# Mutating a minibinder against a Lachnospiraceae DUF3783 protein

The target is a DUF3783 domain-containing protein from Lachnospiraceae bacterium.

Target sequence: MQLSSPAPFAMLYHLGNQDPYGHEIRQALRKLDISIRTLHEEDLERSVGSLCGLESSVGSLCGPESPVTPGPLTPSCTDLSGRSPAPDFPFLLMAFFPENLLDQLLHAMKEASIRIPYKAVLTKTNCTYRLRKLMEEVKSEHDTING

Starting binder sequence: QSFAEISDWYPSISFIPRRYFIRAMRRRLREYARSSRELRREYRKMRNILRNLAELSPERREFAEEMLKILEEIYRELQ

Computed backbone of the complex, before any changes:
Amino acid sequence: MQLSSPAPFAMLYHLGNQDPYGHEIRQALRKLDISIRTLHEEDLERSVGSLCGLESSVGSLCGPESPVTPGPLTPSCTDLSGRSPAPDFPFLLMAFFPENLLDQLLHAMKEASIRIPYKAVLTKTNCTYRLRKLMEEVKSEHDTING
Amino acid sequence: QSFAEISDWYPSISFIPRRYFIRAMRRRLREYARSSRELRREYRKMRNILRNLAELSPERREFAEEMLKILEEIYRELQ
């Protein structure tokens, strides 16, 4: 039986050796006891909820269990003609953060000058999104607000 | 400067708890309450951000309009 609240959890995309802040953000997260998971390009078509360990009961709609068996059908999520197939920007996704922990992380990032402009919190709304869709929505918002 | 300030406030505002965001707005404006000029400038920045967010989608419009009303109340309290 599960306990009442899951532990805080952060997912990092393109925040490794190729990004100047990859080491620093991992240090900040570890100091705050936040579990870290590295996201890869094969995660882009998985739902954000399944990446966070939430139950995926819907069966055939977002095909969450296919990592073991090859996915049968298909098609639709590969909308790539002429665009870069994978996002090439750093992204930070934060799940199960109490509000005080979110404040602490953001403060630590400011003190250390860790600049990760594309970041989001797991919500009821975005948990059904594919990771790629969430990343695109966050980038679009950021660019619109700052444009 | 303004980009760093937005980044320091919060993650994507489309995907943030409403209560947390309201507190962040209030705290931020209070930091500038010493000067009517600085308070007004920061209020206008937040107002413009929320107006831009409102144009992205109907769901964001609903959230943004709710937050704009709250922003107006906070600004009025601090003048």

Every structure and binding outcome here comes from a computed prediction, and none has been measured.

## 1. Arg27→Ala/Leu56→Val

Arg27→Ala/Leu56→Val appears to impair predicted binding severely. In the starting binder, Arg27 on helix 2 forms a salt bridge with the target's Asp103, and Leu56 on helix 3 rests against its Glu141 and Thr144. Alanine removes the charge and valine shortens the reach. Either could matter, but the variant has no reliable pose to inspect. The starting design remains the running best.

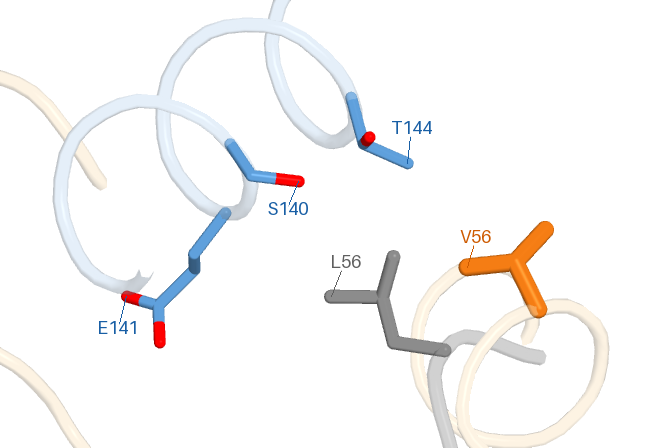
Leu56→Val laid onto the earlier pose, with the old side chain gray, the new one orange and target Ser140, Glu141 and Thr144 blue. Throughout, dashed lines are the polar contacts of just the one model drawn; the discussion ignores those that don't recur across predictions.

## 2. Ser12→Thr/Arg60→Glu

When Ser12→Thr/Arg60→Glu is modeled, the complex is strongly destabilized, leaving no dependable pose. Ser12, in the binder's loop, pairs its backbone with the target's Lys119, touches Val138 and hydrogen-bonds to Glu141. Threonine's extra methyl may crowd that spot. On binder helix 4, Arg60 forms a salt bridge with target Glu137, which a glutamate would likely repel. Neither mutation is kept.

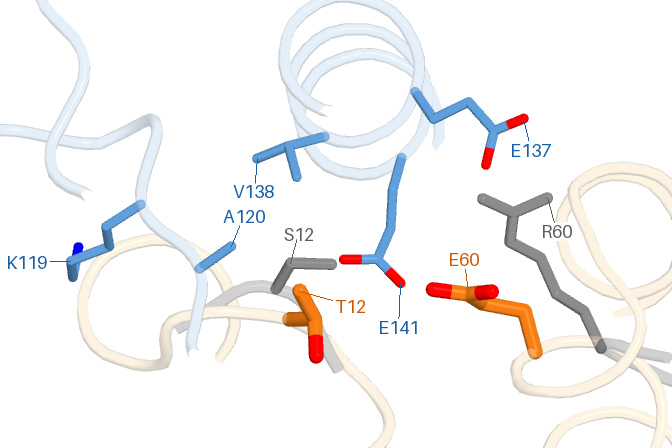
Ser12→Thr/Arg60→Glu with target Lys119, Glu137, Val138 and Glu141.

## 3. Ile16→Phe/Arg23→Glu

Ile16→Phe/Arg23→Glu leaves a weaker predicted binder. The binder's loop residue Ile16 only grazes target Thr123, whereas phenylalanine reaches Met94, Leu102, Lys119 and Val121. However, the pose shifts and binder Pro11 loses target Ala120 and Val121, so the ring may be competing for space. On helix 2, Glu23 also gives up arginine's salt bridge to target Glu99. The pair is discarded.

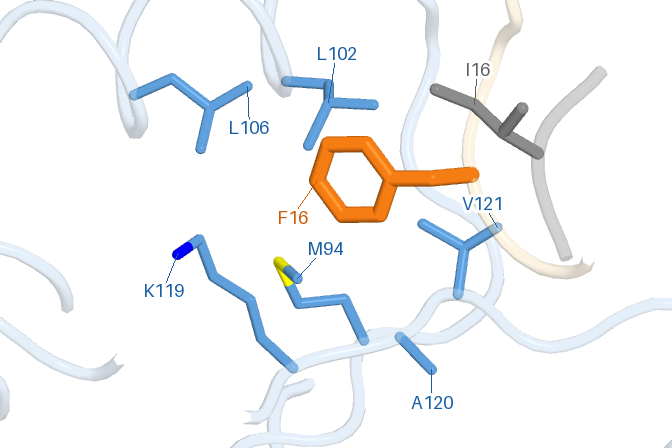
Ile16→Phe with target Met94, Leu102, Lys119 and Val121.

## 4. Ile13→Leu/Pro17→Leu

Ile13→Leu/Pro17→Leu makes predicted binding much weaker, and the model cannot place the binder with confidence. Binder Ile13 lies against the target's Ile145 and hydrogen-bonds to Glu141 through its backbone, while Pro17 has no consistent contact. Losing isoleucine's branching near the backbone or proline's rigid ring could loosen this loop. Both original residues stay.

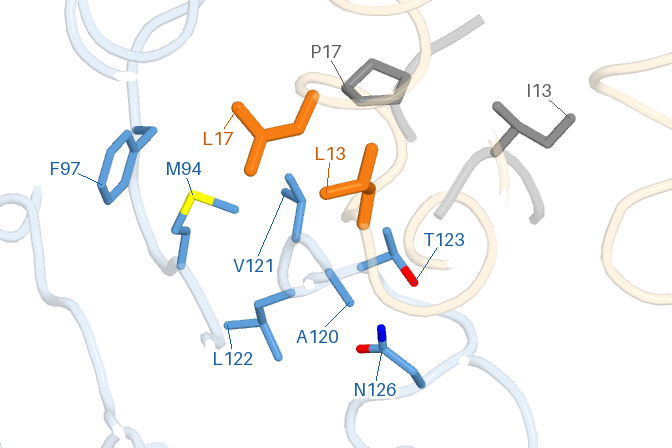
Ile13→Leu/Pro17→Leu laid onto the earlier pose, with target Met94, Phe97, Val121 and Thr123.

## 5. Pro11→Phe/Tyr20→His

The Pro11→Phe/Tyr20→His variant falls far short of the running best in predicted binding, with no trustworthy pose. The binder's Pro11 nestles among target Met94, Leu106 and the strand from Lys119 to Val121, where phenylalanine may be too bulky. Tyr20, on binder helix 2, covers target Glu99, Leu102 and Asp103 and hydrogen-bonds to the last. Histidine offers less nonpolar surface there. Neither is carried forward.

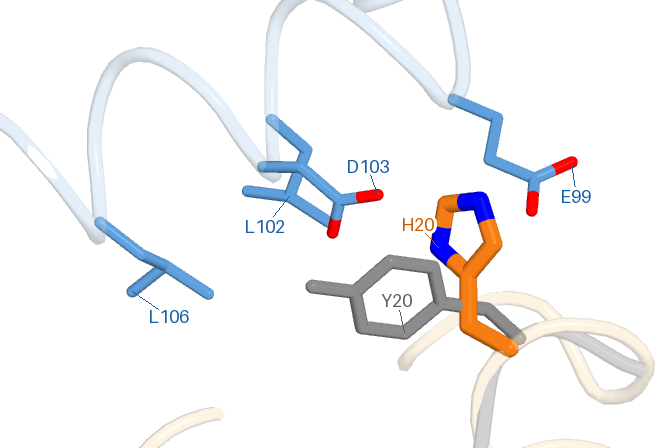
Tyr20→His with target Glu99, Leu102, Asp103 and Leu106.

## 6. Arg23→Met/Leu56→Met

Carrying Arg23→Met/Leu56→Met, the binder is expected to attach less firmly. Met23 drops the salt bridge to target Glu99. Met56 keeps leucine's contacts with target Glu141 and Thr144 and adds Ser140, while binder helix 1 rearranges its hydrogen bonds to target Lys119 and Asn146. These mixed changes point to no single cause, and the running best stands.

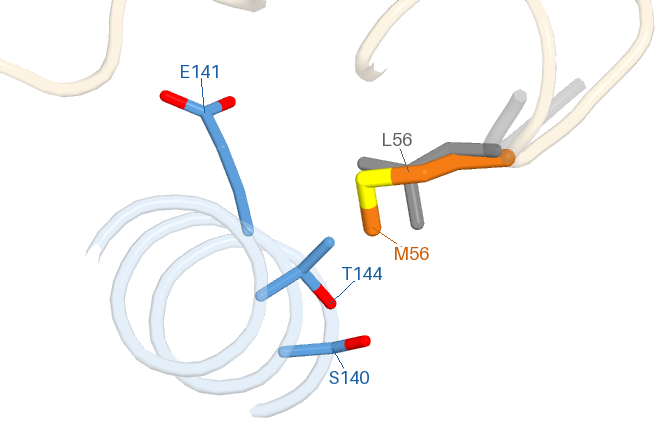
Leu56→Met with target Ser140, Glu141 and Thr144.

## 7. Phe15→Tyr/Arg51→Glu

Phe15→Tyr/Arg51→Glu appears to impair binding in the model. The binder's Phe15 sits in a pocket lined by target Asn126, Tyr129, Leu134, Glu137 and Val138. Tyrosine loses the last two, perhaps because accommodating its hydroxyl displaces the ring. Position 51 on helix 3 has no lasting contact with either charge, though an indirect effect is possible. Both mutations are dropped.

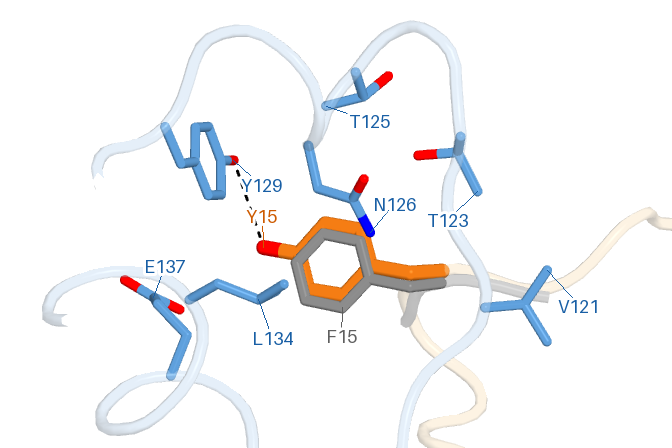
Phe15→Tyr with target Asn126, Tyr129, Leu134 and Glu137.

## 8. Arg23→Lys/Leu56→Asp

Modeling Arg23→Lys/Leu56→Asp gives a destabilized complex. Lys23 still forms a salt bridge, now with target Asp103 in place of Glu99. Asp56 only brushes target Thr144, and both it and binder Leu53 come away from target Glu141. A short, acidic side chain plausibly suits this acidic helix poorly, although its effect is not isolated. The starting design is still the running best.

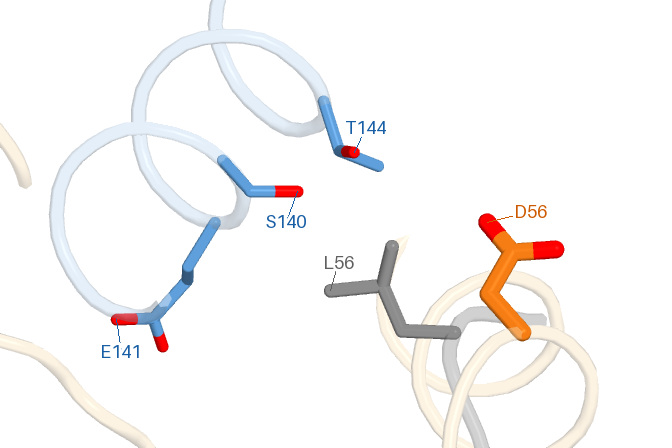
Leu56→Asp with target Ser140, Glu141 and Thr144.

## 9. Phe3→Asn/Arg23→His

Phe3→Asn/Arg23→His leaves a stronger predicted binder. On helix 1, Asn3 retains little of phenylalanine's contact with target Asn146, and His23 loses the bridge to target Glu99, so the direct contacts do not explain the gain.

Nearby, binder Ser7 trades target Lys119 for a hydrogen bond to Asn146, binder Asp8 takes over the backbone bond to Lys119, and binder Pro11 reaches target Leu102. A better-seated binder is possible, but similar helix 1 changes occur in variant 6 without a gain. Both mutations enter the new running best, which shows that the Arg23 bridge is dispensable.

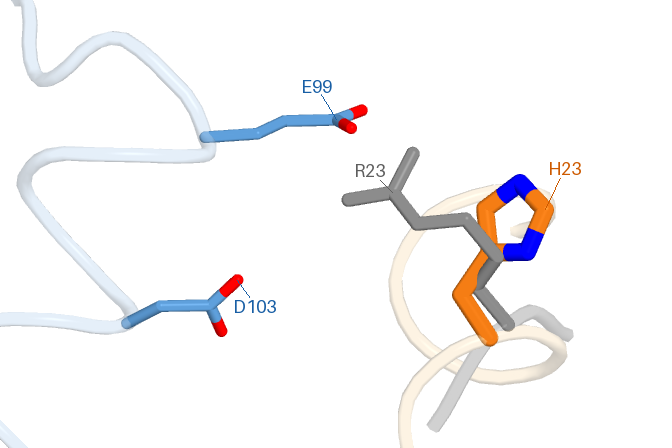
Arg23→His with target Glu99 and Asp103.

## 10. Tyr10→Asp/Leu53→Val

Tyr10→Asp/Leu53→Val makes computed binding far weaker, and no convincing pose emerges. Binder Tyr10 makes only glancing contact with target Lys119, but its ring may support the loop in a way aspartate cannot. Leu53, on binder helix 3, lies against target Glu141 and Ile145, which valine may be too short to reach. Neither mutation is kept.

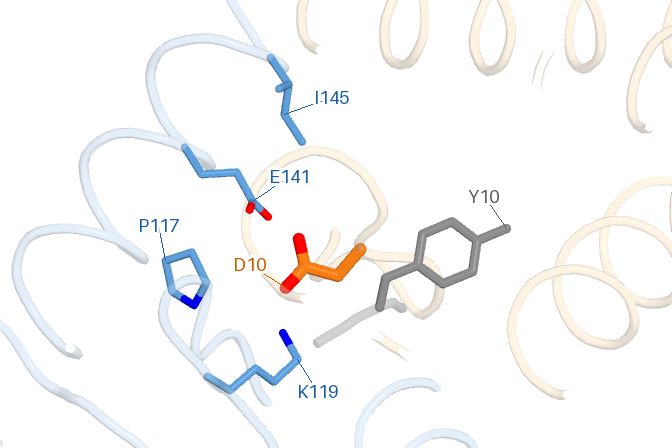
Tyr10→Asp laid onto the earlier pose, with target Pro117, Lys119, Glu141 and Ile145.

## 11. Tyr20→Asn

The Tyr20→Asn variant's predicted binding underperforms the running best by a wide margin. Asparagine just skims target Glu99, giving up tyrosine's packing on Leu102 and Asp103 and its hydrogen bond to Asp103. With only one mutation, the inference is cleaner: binder position 20 seems to need a large side chain to cover this target helix. Tyrosine stays.

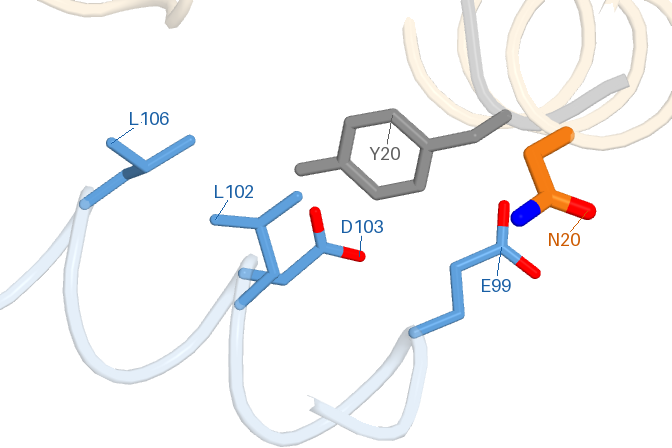
Tyr20→Asn with target Glu99, Leu102, Asp103 and Leu106.

## 12. Phe15→His/Leu53→Met

With Phe15→His/Leu53→Met, the binder is predicted to hold on less firmly. His15 stays in the pocket and gains hydrogen bonds to target Asn126, Glu137 and the Val121 backbone. Met53, however, loses target Ile145 and most of its contact with Glu141. Binder Ile13 and Tyr20 also lose their hydrogen bonds to target Glu141 and Asp103, respectively. The new polar contacts may not repay these losses and the cost of burying histidine. The pair is set aside.

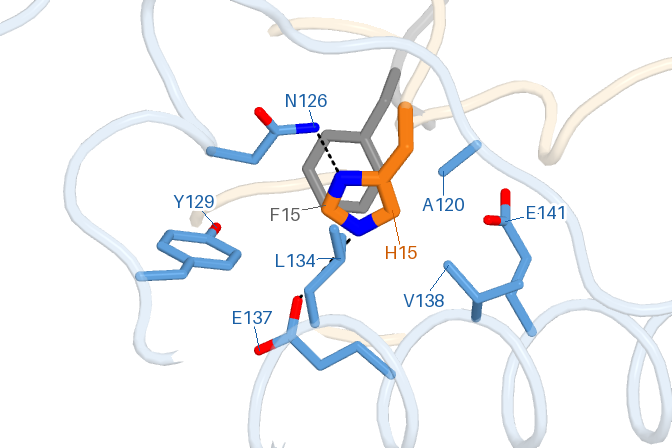
Phe15→His with target Asn126, Tyr129, Leu134, Glu137 and Val138.

## 13. Ser12→Ala

Ser12→Ala appears to impair predicted binding. Alanine preserves the backbone pairing with target Lys119 and the contact with Val138, but has no hydroxyl to offer Glu141. Binder Arg60 picks up a salt bridge to that glutamate, apparently without making up the difference. The serine's hydrogen bond therefore seems useful, and Ser12 is retained.

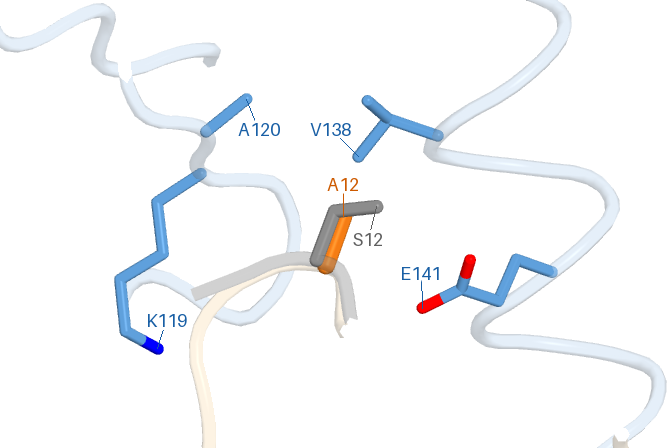
Ser12→Ala with target Lys119, Ala120, Val138 and Glu141.

## 14. Ala4→Lys/Tyr20→Trp

When Ala4→Lys/Tyr20→Trp is modeled, the complex is stabilized. Position 4 on binder helix 1 has no consistent contact before or after. Trp20 gives up target Asp103 but lies across Pro98, Glu99 and Leu102. Binder His23 gains a hydrogen bond to target Glu99, and binder Ile16 now meets target Val121. A broader ring on this helix fits the lesson of Asn20, though the lysine may also contribute. Both mutations join the running best.

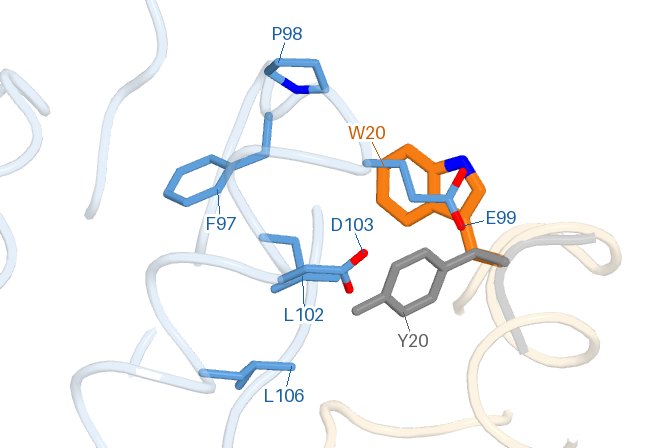
Tyr20→Trp with target Pro98, Glu99, Leu102 and Asp103.

## 15. Ile49→Phe

Ile49→Phe leaves a much weaker predicted binder. Both side chains, on binder helix 3, rest against the target's Ile145, and the visible loss is a hydrogen bond from binder Asn52 to that residue's backbone. The bulkier ring may disturb how the helices meet, but the contacts hardly account for so large a drop. Ile49 stays.

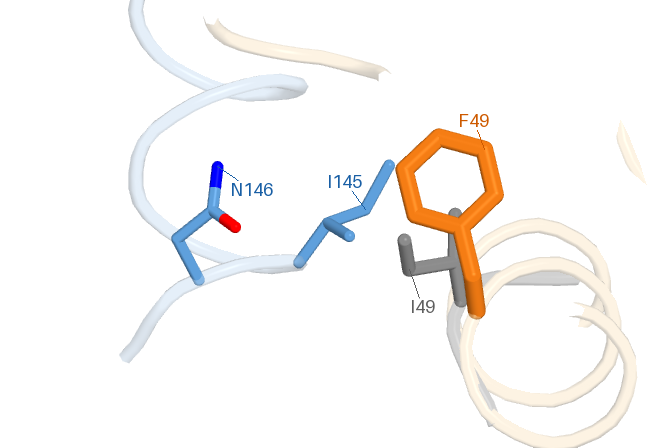
Ile49→Phe with target Ile145 and Asn146.

## 16. Ile49→Val/Leu56→Asn

Ile49→Val/Leu56→Asn makes modeled binding far weaker. Val49 still touches target Ile145, but Asn56 keeps only a trace of contact with Thr144, and both it and binder Leu53 lose target Glu141. This echoes Asp56 without the negative charge, suggesting that lost nonpolar packing matters, although the smaller Val49 may share responsibility. The running best is unchanged.

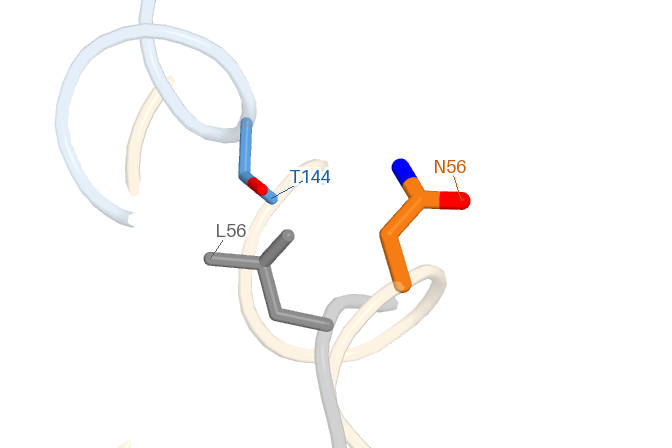
Leu56→Asn with target Thr144, the old binder laid onto the new pose.

## 17. Leu53→Lys

The Leu53→Lys variant outperforms the running best in predicted binding. Leucine lies against target Glu141 and Ile145. Lysine lets go of Ile145, keeps its carbon chain against Glu141 and forms salt bridges with Glu137 and Glu141. A long, positive side chain seems well matched to this acidic helix face.

The pose also shifts. Binder Lys4, Asp8 and Trp9 gain target Asn146, Pro117 and Lys110, respectively, while binder Tyr10 and Pro11 shed some nonpolar contacts. The benefit may thus extend beyond the salt bridges. This becomes the running best.

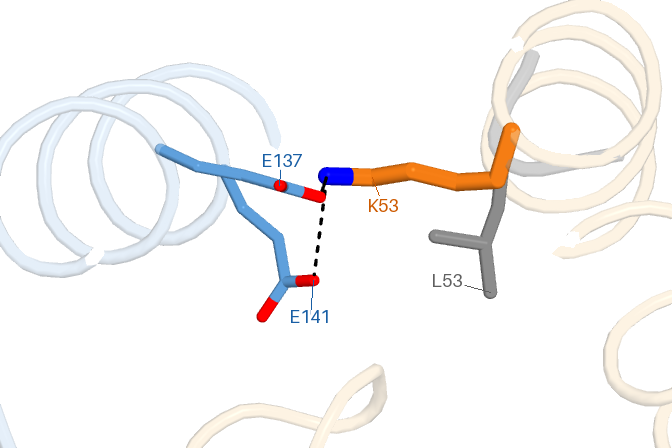
Leu53→Lys with target Glu137 and Glu141, the old binder laid onto the new pose.

## 18. Lys53→His

Carrying Lys53→His, the binder is expected to attach much less firmly. Histidine, shorter and mostly uncharged, settles against target Ile145 and forms neither salt bridge. The pose moves again, and binder helix 1 loses contacts with target Asn146 and Pro117. This supports the inference that reach and positive charge both count at position 53. Lysine is retained.

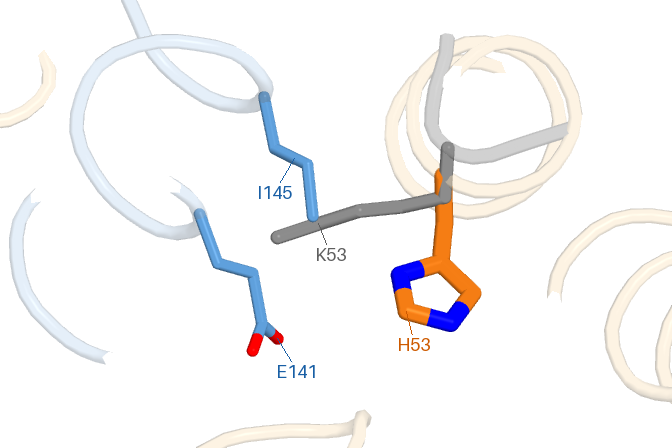
Lys53→His with target Glu141 and Ile145, the old binder laid onto the new pose.

## 19. Arg27→Met

Arg27→Met appears to have no real effect on predicted binding. In the current pose, binder Arg27 sits near the like-charged target Lys110 and no longer bridges to Asp103. Methionine removes that pairing and makes no regular contact of its own, so the repulsion is probably minor. The running best keeps arginine.

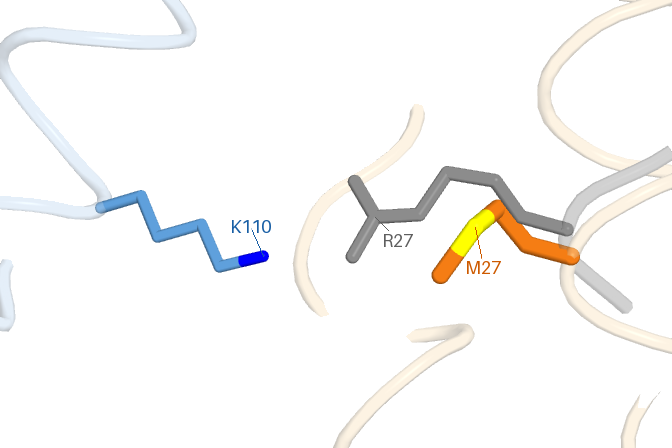
Arg27→Met with target Lys110.

## What this target wants from a binder

The best design overall is variant 17, which carries Phe3→Asn/Ala4→Lys/Tyr20→Trp/Arg23→His/Leu53→Lys. It is predicted to bind far better than the start, with a confidently modeled interface.

Final binder sequence: QSNKEISDWYPSISFIPRRWFIHAMRRRLREYARSSRELRREYRKMRNILRNKAELSPERREFAEEMLKILEEIYRELQ

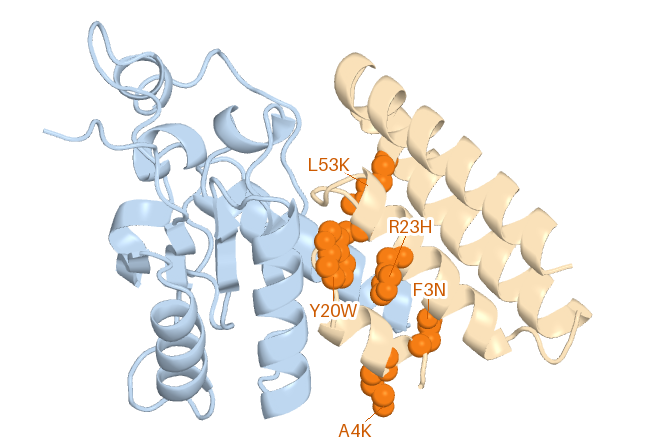
The whole final complex, with the target pale blue, the binder pale orange and the side chains that differ from the start as orange spheres.

The predictions favor preserving the binder's loop from Pro11 to Phe15. Pro11 rests on target Leu106 and Lys119, Ser12 and Phe15 pair their backbones with the target strand, and Ser12, Ile13 and Ser14 hydrogen-bond to target Glu141. Position 12 seems to want a small hydroxyl side chain. Position 15 seems to want a nonpolar ring for the pocket around target Tyr129, Leu134 and Val138, though its replacements were never tested alone.

On binder helix 2, they favor a large aromatic at position 20. In the final pose, tryptophan covers target Leu102, Asp103 and Leu106 and hydrogen-bonds to Asp103, while binder Arg19 pairs with target Glu99 and Asp103. Arginine is not required at 23 or, in this pose, at 27.

Along the target's helix from Glu137 to Ile145, they favor long, positive binder side chains at 53 and 60 facing the glutamates, with isoleucine at 49 against Thr144 and Ile145. Leucine is the safest choice at 56, although the evidence there, as at 60, comes only from paired mutations.

The clearest things to avoid are a small polar residue at binder position 20, phenylalanine at 49, histidine at 53 and removing the hydroxyl at 12. Extra contacts alone are a poor guide, since the variants with Phe16, Met56 and His15 all add some and are still predicted to bind more weakly.